Target, a GGDEF domain-containing protein from Halomonas (possibly one domain of it): MGNRSALHQDVAAYSGRSIGLILVDIDFFKQYNDALGHPEGDRLLRLLANLLGDALGAEATLYRLGGDEFAALLPCPTDQALTQYCEALQVELEAAQFSHPAHPDNKDVTLSIGGARFVADANSFAMAYEAADKALYQVKTAGRDGWQVTASA

Starting design, a 70-residue minibinder: DELAEFERAFRRQARLVVRALRRLFAIIRAAGDIGAEEFRRKFRRQVRIVKRHLRILFGFAEDIEEARRR

Predicted starting complex, target first:
């Protein structure tokens, strides 16, 4: 799984294509680690990486940006396709029912997801990342456990 | 090619639909091993999951139809 530098570099390989960027945060991951310890946190990260791969398919490239953050790049011809990818991911997460014994809302593991679609080039990625990150922030402030996408710029 | 990308997305989503249906049939097979209330909860929940994946699948079907009109 790539890192933040790999994400920036890999956009060049898509030059001229319409692609989706999906940013994913694990809700209350600190609380998860505090309750279960870092080895169980690492196991959850592996389970979520597998879930992302299954839900988004072989054409998606996955990245780990930080301790509780993932990203995905994938072909994405329309804004509707992006919403469908995010919804598929959410449905697969709900189906998996990964336990979170310290979730403040007494839920299984939930994710906050933000997405943006863009035509890839060296200049468009920074704007698309900011848009996806803003969508992700809106999900977090609206109560987590969901997804939003920003219309293409 | 936009049409080809939608067709691949449709096939990916079809795989997820099949998986959700297999899980639903597994719940039905386990009905005798769990209480009636637990069965109803699991069954209704899994039906909702199947419905959501089907809605996504039909969304890609509409994308394919739209792409062919262009």
């Amino acid at each position: 799984m790539g890192n933040r530098s790999a994400l920036h570099q890999d956009v060049a390989a898509y030059s001229g294509r319409s692609i989706g960027l999906i940013l994913v945060d694990i809700d209350f991951f600190k609380q998860y680690n505090d309750a279960l310890g870092h080895p169980e946190g690492d196991r959850l990260l592996r389970l979520l990486a597998n879930l992302l791969g299954d839900a988004l398919g072989a054409e998606a490239t996955l990245y780990r940006l930080g301790g509780d953050e993932f990203a995905a790049l994938l072909p994405c011809p329309t804004d509707q396709a992006l919403t469908q990818y995010c919804e598929a991911l959410q449905v697969e997460l709900e189906a998996a029912q990964f336990s979170h014994p310290a979730h403040p809302d007494n839920k299984d593991v939930t994710l906050s997801i933000g997405g943006a679609r863009f035509v890839a080039d060296a200049n468009s990625f920074a704007m698309a990342y900011e848009a996806a990150d803003k969508a992700l922030y809106q999900v977090k402030t609206a109560g987590r456990d969901g997804w939003q996408v920003t219309a293409s710029a | 090619d936009e049409l080809a990308e939608f067709e691949r997305a449709f096939r990916r989503q079809a795989r997820l639909v099949v998986r959700a249906l297999r899980r639903l049939f597994a719940i039905i097979r386990a009905a005798g091993d769990i209480g009636a209330e637990e069965f109803r909860r699991k069954f209704r929940r899994q039906v909702r999951i199947v419905k959501r994946h089907l809605r996504i699948l039909f969304g890609f079907a509409e994308d394919i139809e739209e792409a062919r009109r262009r």

The site is largely helical, taking in target D54 to L56 and much of Q80 to A95, with strand residues R17 and P75 and loop residues G57, E59, P77, T78 and Q97 around them. Binder helix 1 runs from target P77 toward D54, and helix 2 runs from target Q97 back to Q80. All structures and binding outcomes here are computed, and no measured affinity supports them. Each mutant is built on the current lead, initially the starting design, and compared with it.

## Mutant 1: position 56

I56->M, in binder helix 2, is predicted to bind much more weakly. Isoleucine rests against target Q84, E87 and A88, whereas the methionine mutant has no reliable placement on the target. Both side chains are hydrophobic, so the compact, branched shape of isoleucine probably matters.

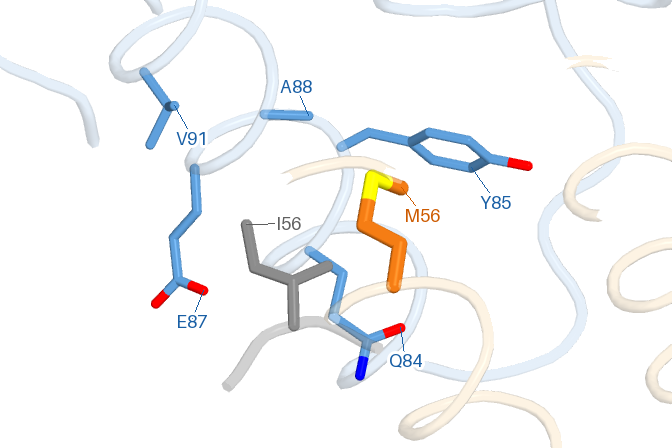
I56->M beside target Q84, Y85, E87, A88 and V91, with the old side chain gray, the new one orange and the target's residues blue. Only one of the repeated predictions is pictured each time, with dashes for its possible hydrogen bonds; the text counts only contacts that most of the models share.

## Mutant 2: positions 19 and 48

With R19->E in helix 1 and R48->Y in helix 2, predicted binding is far weaker. Binder R19 forms salt bridges with target D54 and E92, while R48 has no lasting contact. The mutant's binding mode is uncertain. Placing an acid between acids is the likelier cause, though the edits are not separated.

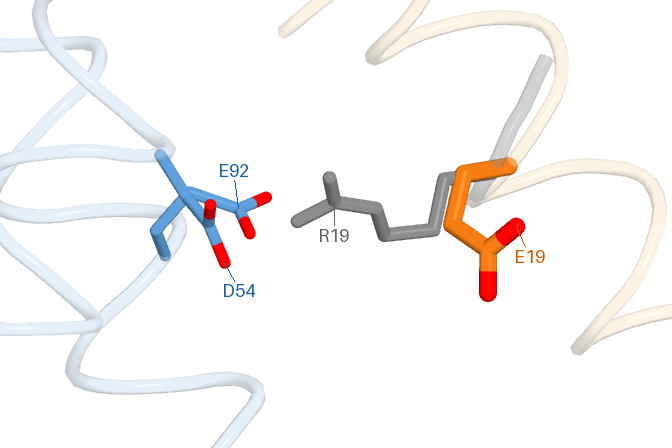
R19->E overlaid on the earlier pose, with target D54 and E92.

## Mutant 3: positions 19 and 56

R19->F in helix 1 plus I56->M in helix 2 is also predicted to bind much more weakly. No convincing complex forms in the model. Phenylalanine cannot replace the salt bridges to target D54 and E92, but I56->M is already damaging alone, so the cost of the aromatic ring is unknown.

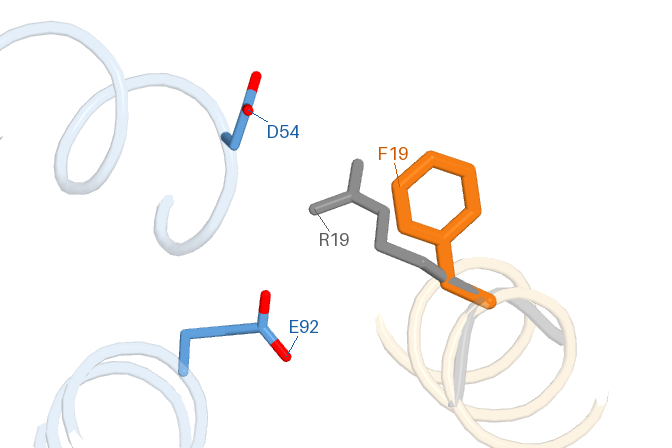
R19->F near target D54 and E92, superimposed on the earlier pose.

## Mutant 4: position 48

R48->K, in helix 2, leaves predicted binding about the same. Neither side chain holds a steady contact with the target, and the charge is preserved. Elsewhere, binder R45 gains a hydrogen bond to target Q97, while the backbone of binder G59 loses its bond to target Q80. The starting design remains the current lead.

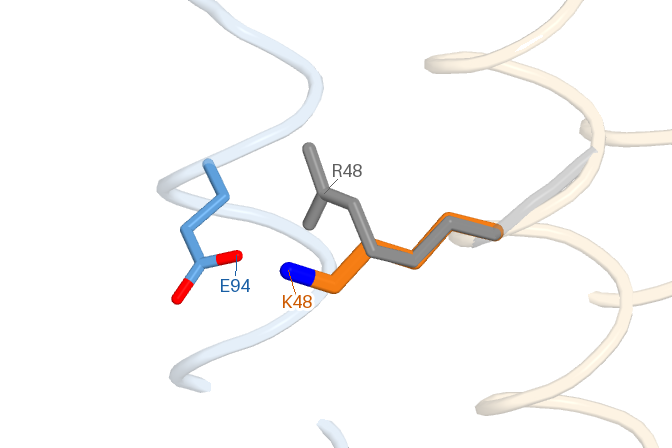
R48->K shown with target E94.

## Mutant 5: positions 8 and 12

The helix 1 pair R8->M and R12->Y is predicted to bind far more weakly. Both arginines form salt bridges with target E59. Binder R12 also hydrogen-bonds to the backbone of target L56 and lies against L56, G57 and Y85. The mutant cannot be placed with confidence. Losing both charges near target E59 may be responsible, as may a rigid ring against the loop.

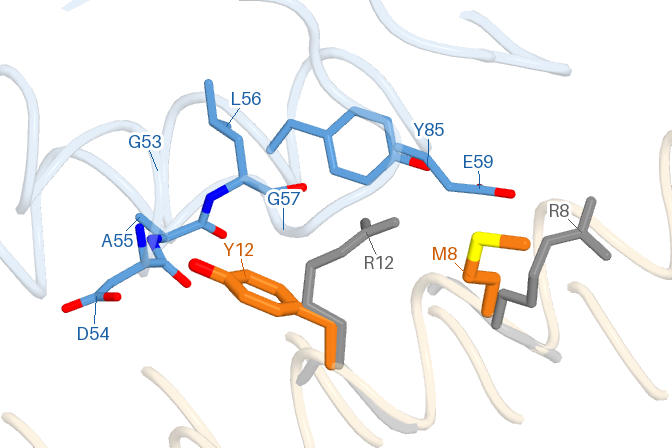
R8->M and R12->Y laid onto the earlier pose, with target G53 to G57, E59 and Y85.

## Mutant 6: positions 16 and 52

Combining L16->M in helix 1 with R52->Y in helix 2 gives much weaker predicted binding. Binder L16 touches target E92, and R52 lies across target V91 while pairing with E87 and E94. The model finds no dependable arrangement for the mutant. Tyrosine cannot supply those salt bridges, a plausible cause, but the methionine may contribute too.

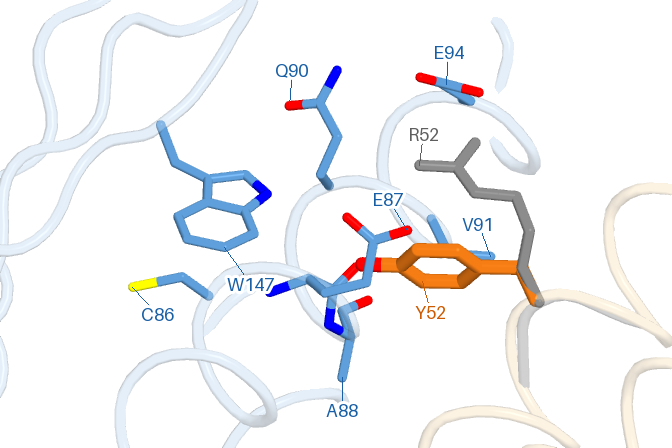
R52->Y overlaid on the earlier pose, among target E87, Q90, V91, E94 and their neighbors.

## Mutant 7: position 59

G59->A, in helix 2, is predicted to bind more tightly. Glycine offers a backbone hydrogen bond to target Q80; alanine instead sits against target Q84. Its methyl group probably fills a little space, and alanine's greater preference for helices may steady this stretch of the binder. This mutant becomes the current lead.

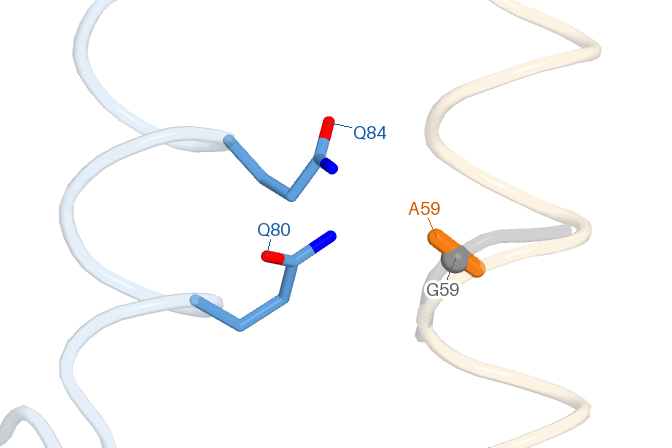
G59->A with target Q80 and Q84.

## Mutant 8: position 16

Predicted binding is much weaker with L16->Y in helix 1. In the current lead, leucine nestles against target A55 and E92. With tyrosine there is no trustworthy bound structure, which suggests that the space between these target helices does not suit a large, rigid ring.

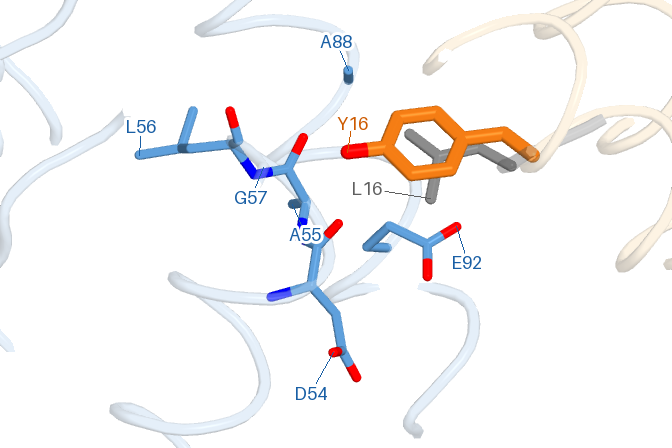
L16->Y on the earlier pose, with target D54 to G57, A88 and E92.

## Mutant 9: positions 2 and 45

E2->D in helix 1 together with R45->E in helix 2 is predicted to bind far more weakly. Binder E2 only grazes target P77, and D2 rests on it. The larger change is at binder R45, which hydrogen-bonds to the backbone of target E94 and A95 and to Q97, whereas E45 merely brushes Q97. A new hydrogen bond from binder D63 to target Q84 does not compensate. Glutamate cannot donate to backbone carbonyls at this helix end, making it the likelier culprit, though it is not tested alone.

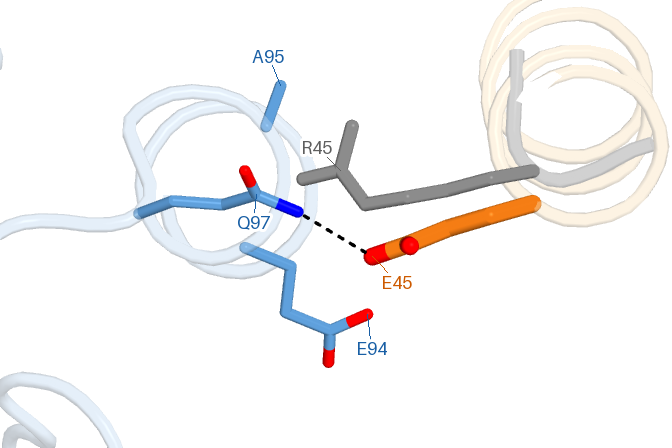
R45->E beside target E94, A95 and Q97.

## Mutant 10: position 12

For R12->Q, in helix 1, the prediction is tighter binding. In the current lead, arginine leans on target L56, G57 and Y85 but no longer makes its original polar contacts. Glutamine keeps the L56 and G57 contacts and adds hydrogen bonds to the backbone of target D54 and A55. A shorter, neutral donor seems to match these carbonyls better. The current lead now carries Q12 and A59.

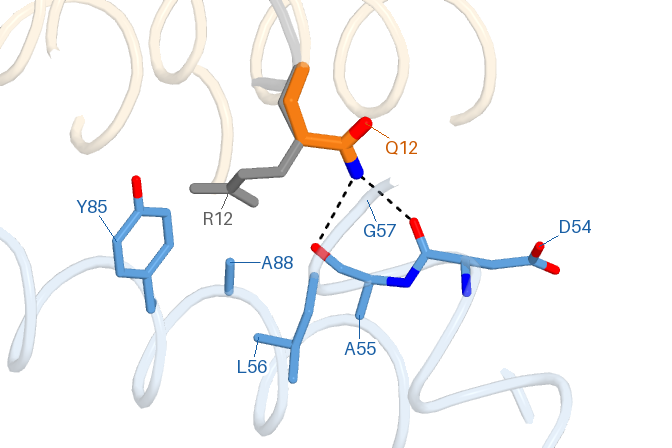
R12->Q with target D54 to G57, Y85 and A88.

## Mutant 11: positions 6 and 9

F6->Y and A9->G, both in helix 1, are together predicted to bind much more weakly. Binder F6 sits on target P77 and A9 on target Y85, while the mutant's position on the target is unresolved. Glycine removes a packing methyl group and may loosen the helix, and tyrosine adds a hydroxyl at a hydrophobic contact. Either could contribute.

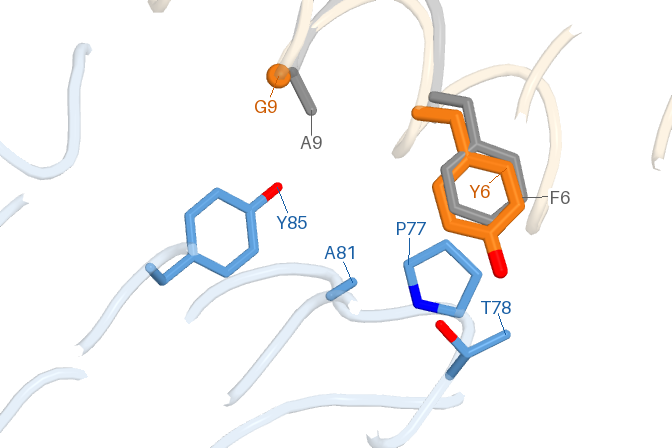
F6->Y and A9->G superimposed on the earlier pose, with target P77, T78, A81 and Y85.

## Mutant 12: position 6

On its own, F6->Y in helix 1 is predicted to bind more weakly. Tyrosine keeps phenylalanine's contact with target P77 and also touches and hydrogen-bonds to T78, while binder D63 gains a bond to target Q80. These added contacts do not explain the decline, though burying a hydroxyl may carry a cost. The loss is smaller than in mutant 11, suggesting that A9->G does additional harm there.

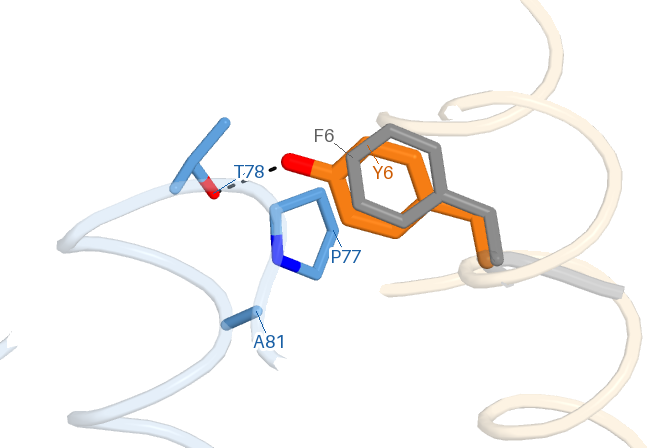
F6->Y next to target P77, T78 and A81.

## Mutant 13: positions 2 and 16

A mutant with E2->N and L16->V, both in helix 1, is predicted to bind far more weakly. Asparagine keeps the contact with target P77, but valine touches only target E92, losing A55. Binder E5 leaves target P75, and A9 leaves target Y85. Binder R19 trades its salt bridge with target D54 for a backbone hydrogen bond, and I49 picks up target V91. The shorter valine may disturb how helix 1 sits, but its effect is not isolated.

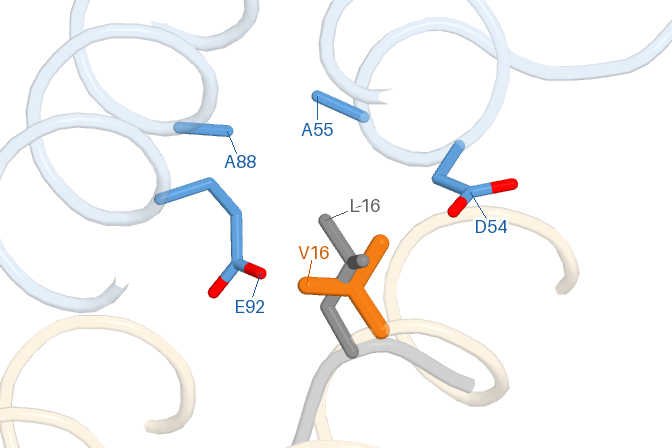
L16->V with target D54, A55, A88 and E92.

## Mutant 14: position 5

E5->K, in helix 1, weakens predicted binding sharply. Glutamate forms a salt bridge with target R17 and lies against P75 and P77; the lysine mutant yields no credible docking. Reversing the charge probably turns attraction to target R17 into repulsion.

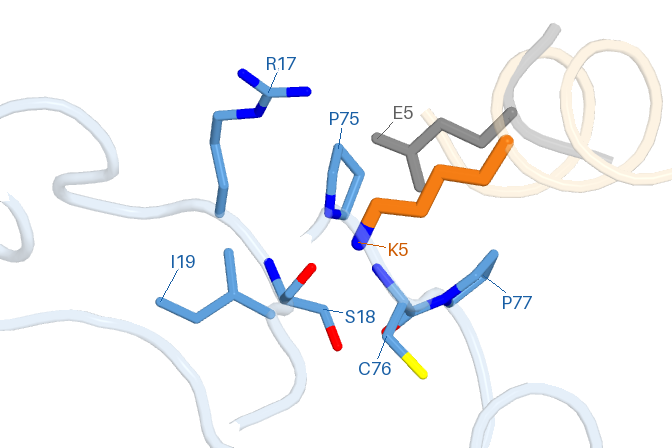
E5->K laid onto the earlier pose, with target R17 to I19 and P75 to P77.

## Mutant 15: positions 12 and 52

Q12->E in helix 1 with R52->Y in helix 2 is predicted to bind much more weakly. The model gives no reliable complex. Glutamate lacks the amide that donates to the backbone of target D54 and A55, and tyrosine cannot form salt bridges with target E87 and E94. Both mutants containing R52->Y fare badly, but each carries another edit, so blame remains uncertain.

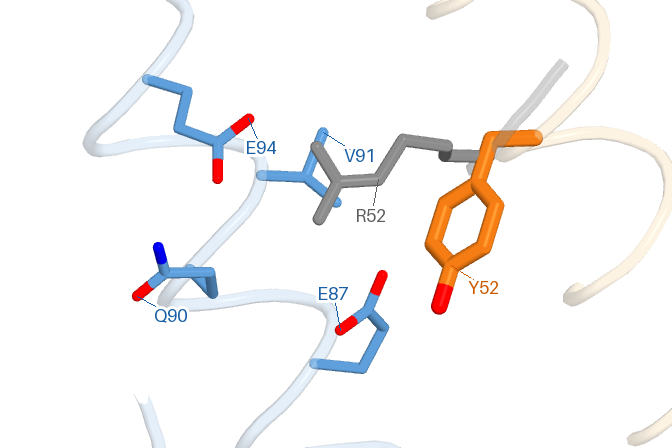
R52->Y overlaid on the earlier pose, with target E87, Q90, V91 and E94.

## Mutant 16: positions 5 and 63

Paired, E5->D in helix 1 and D63->M in helix 2 are predicted to bind more tightly. Aspartate retains the salt bridge to target R17 and the P77 contact, giving up P75. Binder D63 scarcely reaches target Q84, whereas methionine settles against target Q80 and A81. Binder I56 loses its contact with target Q84. Added hydrophobic packing is a reasonable explanation, but neither edit can take sole credit. Both pass into the current lead.

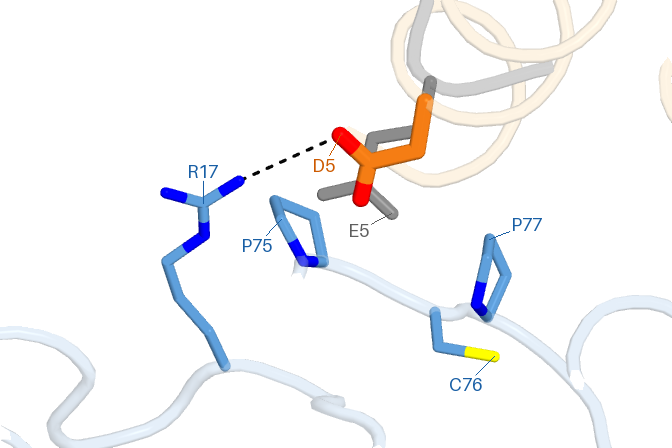
E5->D with target R17, P75, C76 and P77.

## Mutant 17: position 45

R45->L, in helix 2, is predicted to bind far more weakly. Arginine hydrogen-bonds to the backbone of target E94 and touches Q97; leucine only lies against E94 and A95. The binder shifts: its E2 and D5 leave target P77, its R8 moves away from like-charged target R17, and its A9, Q12 and L16 gain target P75, E59 and G57, respectively. As with R45->E, losing a donor at this helix end seems costly.

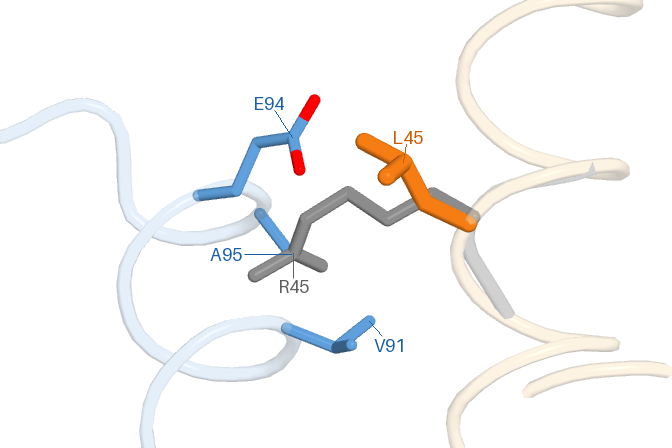
R45->L with target V91, E94 and A95, the old binder laid onto the new pose.

## The resulting design

The best design overall is mutant 16: DELADFERAFRQQARLVVRALRRLFAIIRAAGDIGAEEFRRKFRRQVRIVKRHLRILFAFAEMIEEARRR

It carries E5->D, R12->Q, G59->A and D63->M. It is predicted to bind much more tightly than the starting design, with a confidently modelled interface.

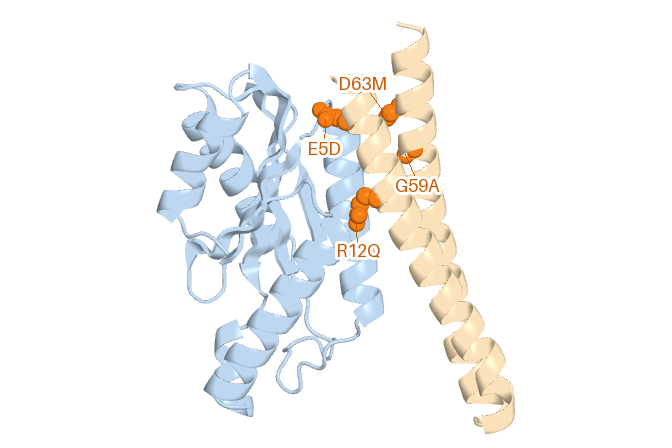
The final complex, with the target pale blue, the binder pale orange and the side chains changed from the start as orange spheres.

## What this target wants

The predictions favor complementary charges: an acid at binder position 5 for target R17, and arginines at 8 for target E59, at 19 for D54 and E92, and at 52 for E87 and E94. The evidence for those arginines comes from paired edits. In the final model, binder R23 also pairs with target E92 and H53 hydrogen-bonds to it, though neither is varied.

Exposed target backbone appears to want hydrogen-bond donors of suitable reach: glutamine at binder 12 for target D54 and A55, and arginine at 45 for target E94.

For packing, the predictions favor binder F6 on target P77, A9 on Y85, L16 on A55 and E92, I56 on E87 and A88, and A59 on Q84. Binder M63 on target Q80 and A81 is supported only alongside D5, and the contacts of binder I49 and F60 are untested.

They disfavor lysine at binder 5, tyrosine at 6 or 16, methionine at 56, and leucine or probably an acid at 45. Similar chemistry is no guarantee of a fit here, and an extra hydrogen bond does not always mean tighter predicted binding.